Biochemist: What is the target, and where does the antibody sit on it?

Structural biologist: It is a bacterial DUF1330 domain-containing protein. The site combines helical surfaces near both ends of its sequence with neighbouring loops.

Biochemist: Here is the target sequence: MDVVNHLYPTQSRITALLADDSADRVVMLNLLKFRDKAEYPDGRASDLSGREAYNLYGTAMKAIVENNGGRVVFGGDIASTVIGEVGQLWDTCVLVEYPSAAAFATLVVSPEVLEAGVHRAAGLEGQLLLRVAQRDAILS

And the starting antibody Fv, numbered sequentially along each chain: VH: QVQLVQSGAEVKKPGASVKVSCKAFGYTFIAYIIHWVRQAPGQGLEWVGWIVPLMGITNYAQKFQGRVTMTRDTSISTAYMELSRLRSDDTAVYYCARDASKKSPDLIWGQGTMVTVSS VL: DIQMTQSPSSVSASVGDRVTIACRASESISNGLNWYQQRPGKAPQLLIYAASKLESGVPSRFSGSGSGTDFTLTINSLQPEDFATYYCQQDYTLSWTFGGGTKLEIK

Modelled complex:
Amino acid sequence: MDVVNHLYPTQSRITALLADDSADRVVMLNLLKFRDKAEYPDGRASDLSGREAYNLYGTAMKAIVENNGGRVVFGGDIASTVIGEVGQLWDTCVLVEYPSAAAFATLVVSPEVLEAGVHRAAGLEGQLLLRVAQRDAILS
Amino acid sequence: QVQLVQSGAEVKKPGASVKVSCKAFGYTFIAYIIHWVRQAPGQGLEWVGWIVPLMGITNYAQKFQGRVTMTRDTSISTAYMELSRLRSDDTAVYYCARDASKKSPDLIWGQGTMVTVSS
Amino acid sequence: DIQMTQSPSSVSASVGDRVTIACRASESISNGLNWYQQRPGKAPQLLIYAASKLESGVPSRFSGSGSGTDFTLTINSLQPEDFATYYCQQDYTLSWTFGGGTKLEIK
């Protein structure tokens, strides 16, 4: 099984999420790989590690998500592989709940998230982002 | 000062392409959507599309789908709009505009670029 | 697509008059409506955002009202510099749409 991390959704995937008319809440599973050292796309100098830069985004994004009907369900560092094998292990796992797929996609391209997103771009080497259908009986 | 400065006027023949540039000053270029809007002589304003400079993701009005390409170069804070297979009814002033945000509610418009398509 | 219908298409008025311009959206856009002034040969300039909030530096004789589908721009005590074309524009969606414009002419 091949795993390829990216920074951003493909054009077709973001377009499909924006057009999604389901009212079901979604959980986004983030598997994050940080850069060793922050590399800002606007060229600004920084002494931050990739994790430290990403955490600036994470702090802002938590507030933005909560103000827009979502919440951070879980966040934690990935310590080891217990079952299975991957070529390169991710650093951090975050679960974020959103009111809908379209709400997620609209928020991701919003000016407030894009402004914070300079820090994400600086800190993140790549990720998987997986859409998970929420099941109330299991999470309640 | 926050501003958008566009490239100069262009005269093109039908069937050609034009690429208009829009250079941003005084703000974090990659953090704001850039829209493109045109106005034919004596006509109203018509939205062409947008680009998210951070991601390179675009969205085009259906009328322009297949003829417009929006790109950017983040190293020089510049957005581009290329319109191909030009027709006489593409003659217009083309504007770039920076989208507003809660922190900066001002929409910032470029000065416009006149594109004239004539045989 | 959200269609924006603007009326009237033109208005003749005198200095000191009160002028009202209407804009209707084909579906609810909440308060996501902007008003622009455009003088000949110039880029559009923002007057009102979020339906009713004045842009910095805009005179208080301009006001905006409405929400949902019906919106109004009002100019109280018209001044010589107010003779221009006015556009409404929705930004409730990222796919902007504009009204057809209202040309305000001196009587």

Structural biologist: All the structures and binding outcomes here are computed predictions, not measurements.

Biochemist: What happens with methionine in place of heavy Val52 and phenylalanine in place of heavy Met55?

Structural biologist: Val52 rests against target Leu114, and Met55 against target Tyr8 and Val108. The mutant shows a large predicted loss against the parent, meaning the best design so far. It has no reliable docked arrangement. Both replacements are larger, so crowding is plausible, but neither can be blamed alone.

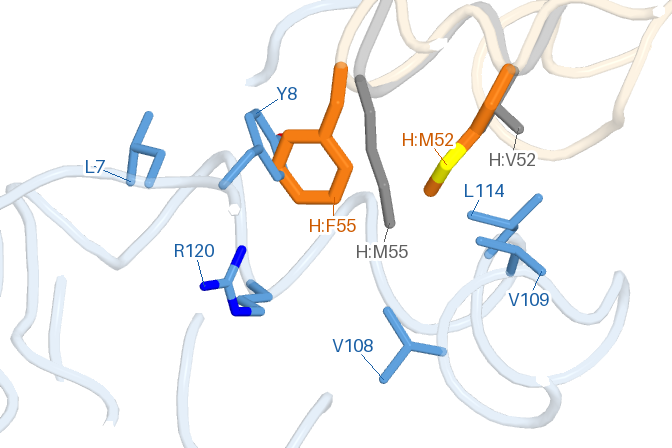
Heavy Met52 and Phe55, overlaid on the parent's pose near target Tyr8, Val108 and Leu114, with old side chains gray, new ones orange and target residues blue. In every panel, a dashed line is a polar contact in that particular model; the text goes by what most predictions agree on, which may be fewer bonds.

Biochemist: And glycine in place of heavy Ala31, with proline in place of heavy Lys102?

Structural biologist: Ala31 touches target Glu115, while Lys102 forms a salt bridge with target Glu112. Predicted binding is about unchanged, so the parent stays. Gly31 only grazes the target, and Pro102 lies against Glu112. Either the original contacts matter little or the two effects cancel.

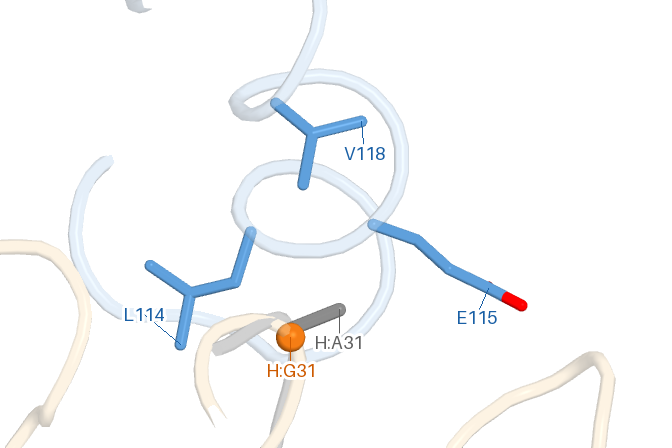
Glycine in place of heavy Ala31, near target Leu114, Glu115 and Val118.

Biochemist: What about phenylalanine in place of heavy Leu54?

Structural biologist: That CDR-H2 leucine sits against target Gly117. The mutation is predicted to weaken binding greatly, leaving no trustworthy pose. A helical glycine allows close approach, but the space may not suit a rigid ring.

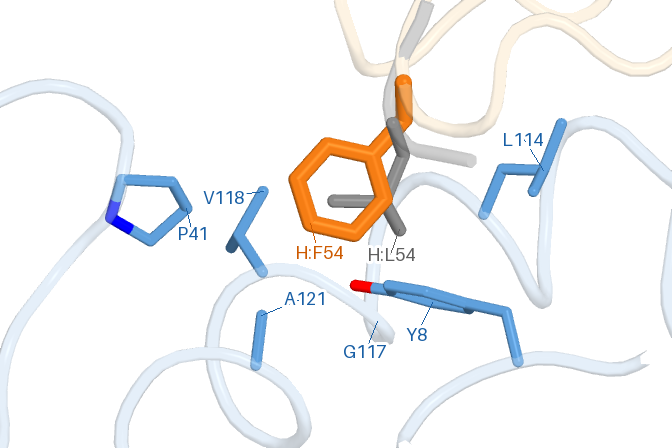
Phenylalanine in place of heavy Leu54, near target Tyr8, Gly117 and Ala121.

Biochemist: Tryptophan in place of heavy Met55, plus serine in place of heavy Lys102?

Structural biologist: Met55 meets target Tyr8 and Val108, and Lys102 pairs with target Glu112. This mutant comes out behind in the prediction. Its placement is uncertain. Tryptophan may be too bulky, though the serine's share is unknown.

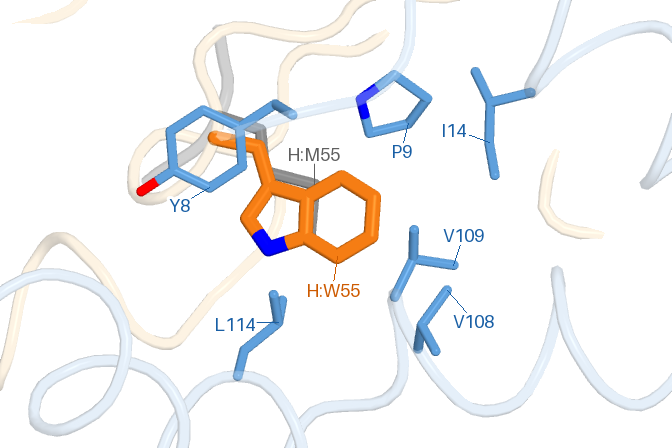
Tryptophan in place of heavy Met55, near target Tyr8, Pro9 and Val108.

Biochemist: How does leucine in place of heavy Asp99 fare?

Structural biologist: This CDR-H3 aspartate has no consistent target contact. The mutant ties with the parent in silico and is not kept. Leu99 reaches target Pro111, but heavy Lys103 loses target Glu115, perhaps an even trade.

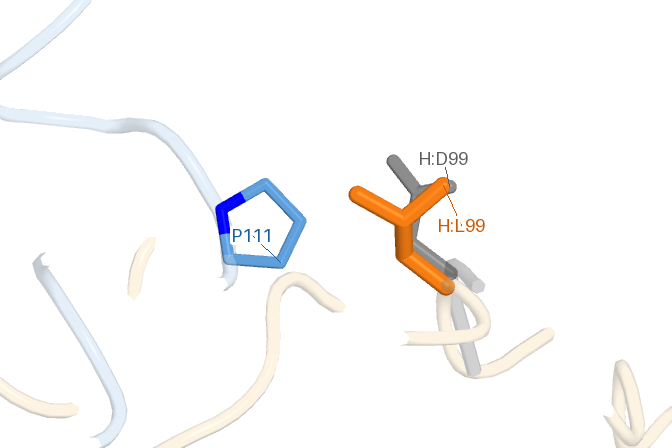
Leucine in place of heavy Asp99, beside target Pro111.

Biochemist: And leucine in place of heavy Ala100?

Structural biologist: Ala100 just brushes target Pro111. Expected affinity hardly moves, and the parent stands. Leucine makes the same glancing contact, so its extra carbons probably go unused.

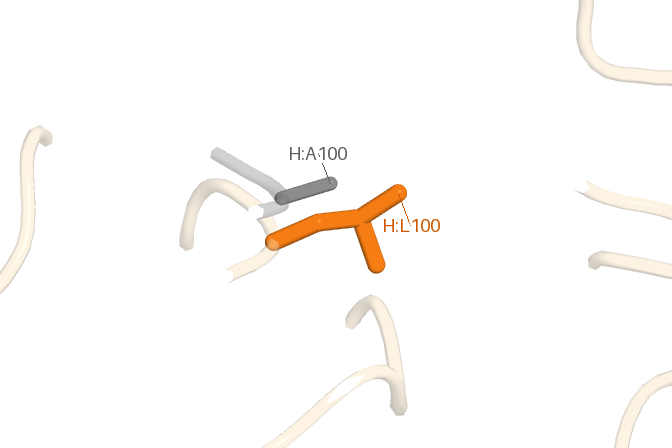
Leucine in place of heavy Ala100, with no target residue near enough to draw.

Biochemist: What does arginine in place of heavy Ala31 do?

Structural biologist: The alanine lies against target Glu115. Arginine is expected to reduce affinity sharply. No dependable complex emerges. Despite the opposite charge nearby, there may be room only for something small, such as alanine or glycine.

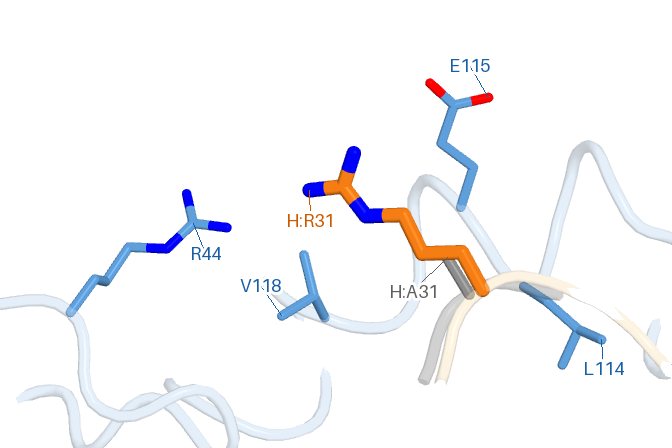
Arginine in place of heavy Ala31, near target Arg44, Glu115 and Val118.

Biochemist: Histidine in place of heavy Leu54, together with glycine in place of light Leu94?

Structural biologist: Heavy Leu54 contacts target Gly117, and light Leu94 skims target Val109. The pair underperforms badly in silico, with no convincing pose. Another ring at heavy position 54 could be the trouble, but so could removing the light-chain side chain.

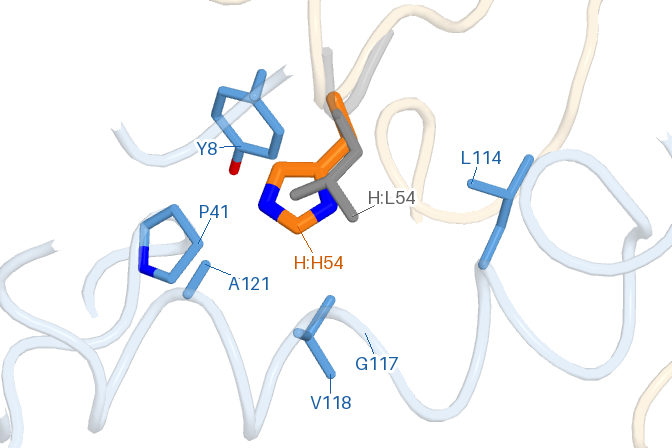
Histidine in place of heavy Leu54, near target Tyr8, Leu114 and Gly117.

Biochemist: What about alanine in place of heavy Lys102?

Structural biologist: That removes the salt bridge to target Glu112. The result is a predicted gain, and this mutant becomes the parent. Ala102 has no persistent contact and heavy Lys103 leaves target Glu115, while light Leu94 settles onto target Val109. Exposed salt bridges often contribute little, and a shorter side chain may let the antibody seat better.

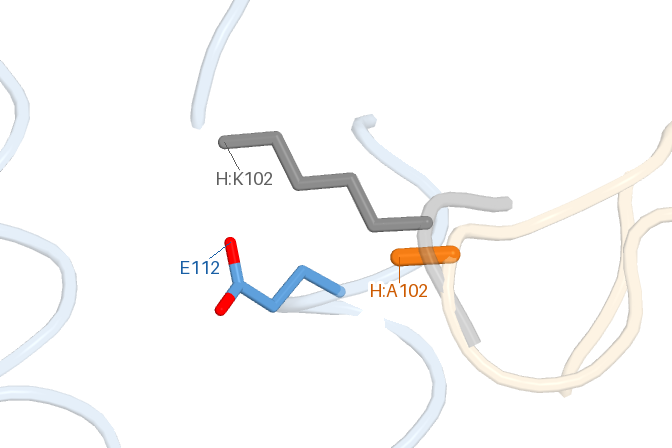
Alanine in place of heavy Lys102, near target Glu112.

Biochemist: And glutamate in place of heavy Leu54, with leucine in place of heavy Asp99?

Structural biologist: In this parent Leu54 touches target Tyr8 and Gly117, and Asp99 still lacks a steady partner. The combination is predicted to strengthen binding greatly, and both mutations carry forward. Glu54 lies against Tyr8 and hydrogen-bonds to it, while Leu99 and heavy Ala102 meet target Pro111. Heavy Thr28 gains a hydrogen bond to target Asp42 and contact with target Val118, although heavy Ala31 loses target Glu115. Leu99 alone was neutral earlier, which hints at a role for glutamate, but that parent differed, so the credit stays with the pair.

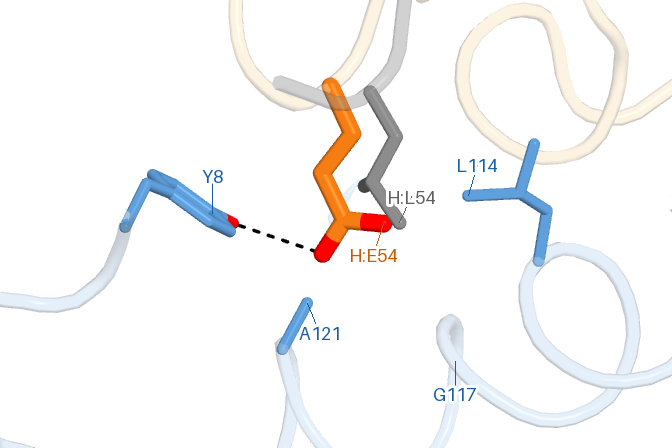
Glutamate in place of heavy Leu54, near target Tyr8, Leu114 and Gly117.

Biochemist: How about lysine in place of light Gly32?

Structural biologist: That CDR-L1 glycine makes no lasting target contact. The prediction is essentially level, so the parent is retained. Lysine finds no partner either, probably because it is too far away.

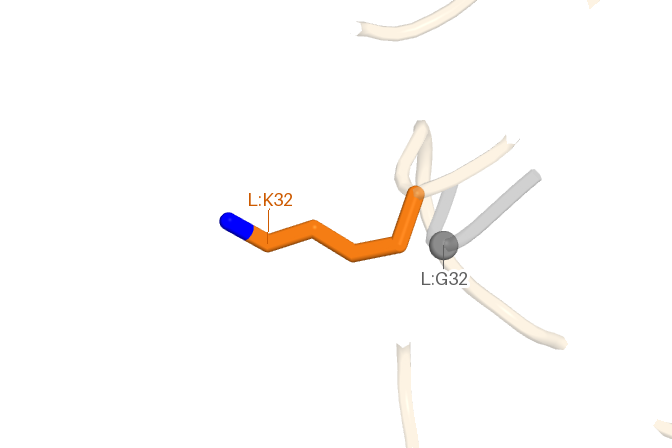
Lysine in place of light Gly32, with no target residue within drawing range.

Biochemist: Tyrosine in place of light Leu94?

Structural biologist: The leucine now nestles against target Leu18 and Val109. The mutant comes out far behind in the prediction and cannot be placed with confidence. This hydrophobic patch may not accommodate a longer ring with a polar tip.

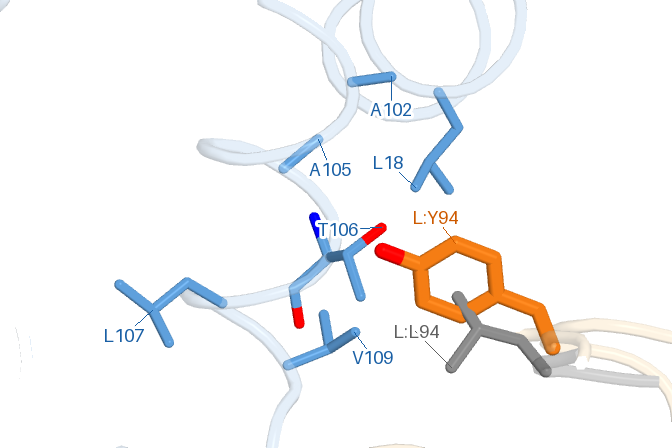
Tyrosine in place of light Leu94, overlaid on the parent's pose near target Leu18, Thr106 and Val109.

Biochemist: What follows from alanine in place of heavy Ile33 and methionine in place of heavy Glu54?

Structural biologist: Ile33 leans on target Leu114, and Glu54 hydrogen-bonds to target Tyr8. This mutant outperforms the parent in silico and replaces it. Ala33 scarcely reaches Leu114, but Met54 spans target Tyr8, Leu114 and Gly117, and heavy Ala102 adds contact with target Glu112. Broader nonpolar packing may outweigh the lost hydrogen bond, though the two mutations' contributions cannot be separated.

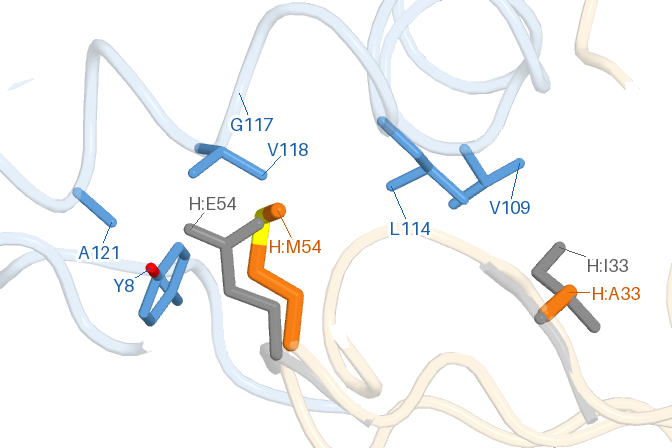
Alanine in place of heavy Ile33 and methionine in place of heavy Glu54, near target Tyr8, Leu114 and Gly117.

Biochemist: And proline in place of heavy Ala102?

Structural biologist: Ala102 now fits against target Pro111, Glu112 and Glu115. Proline brings a large predicted loss, with no credible pose. It was tolerated earlier alongside heavy Gly31, but that comparison was with lysine. With the loop now apparently seated more closely, its ring or restricted backbone may fit worse than alanine.

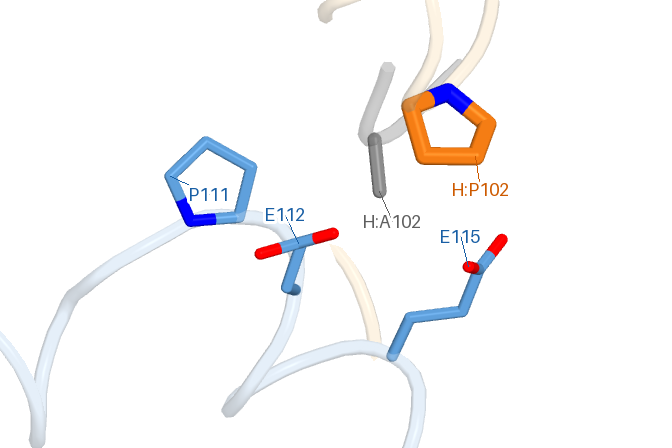
Proline in place of heavy Ala102, overlaid on the parent's pose near target Pro111, Glu112 and Glu115.

Biochemist: Which design leads overall?

Structural biologist: The one carrying heavy Ala33, Met54, Leu99 and Ala102. It comes out far ahead of the start in the prediction, with a confidently modelled interface.

Its sequence is: VH: QVQLVQSGAEVKKPGASVKVSCKAFGYTFIAYAIHWVRQAPGQGLEWVGWIVPMMGITNYAQKFQGRVTMTRDTSISTAYMELSRLRSDDTAVYYCARLASAKSPDLIWGQGTMVTVSS VL: DIQMTQSPSSVSASVGDRVTIACRASESISNGLNWYQQRPGKAPQLLIYAASKLESGVPSRFSGSGSGTDFTLTINSLQPEDFATYYCQQDYTLSWTFGGGTKLEIK

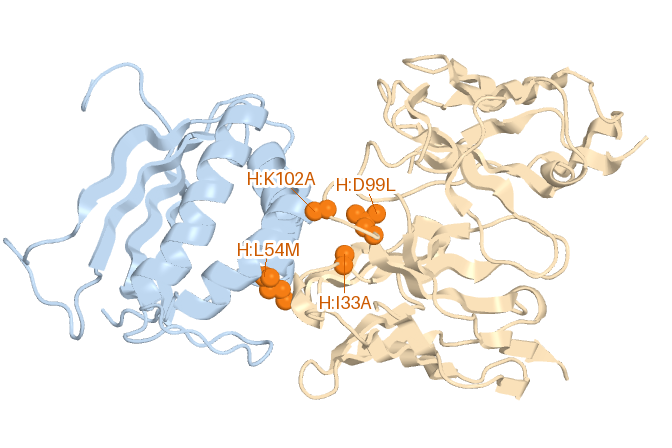
The whole final complex, with the target pale blue, the antibody pale orange and side chains that differ from the start as orange spheres.

Biochemist: So what does this target want from a binder?

Structural biologist: The predictions favor a nonpolar core built on CDR-H2. Heavy Trp50 and Val52 cover target Val109, Val52 and Met54 meet target Leu114, and Met54 and Met55 share target Tyr8. Heavy Ile57 adds contact with target Ile14. Around that core, heavy Thr28, Tyr32 and Thr58 hydrogen-bond to target Asp42, Glu115 and Gln11 respectively, though no mutant tests those bonds directly.

They also favor a flexible, unbranched side chain at heavy 54, best as methionine paired with heavy Ala33. Heavy 31 is best kept small, with alanine at heavy 102 and leucine at light 94, while leucine at heavy 99 fits against target Pro111. They disfavor rings at heavy 54 and light 94, arginine at heavy 31, proline in place of heavy Ala102 and, less certainly, extra bulk at heavy 52 and 55. Despite the target's glutamates, close fit appears to matter more for predicted binding than positive charge.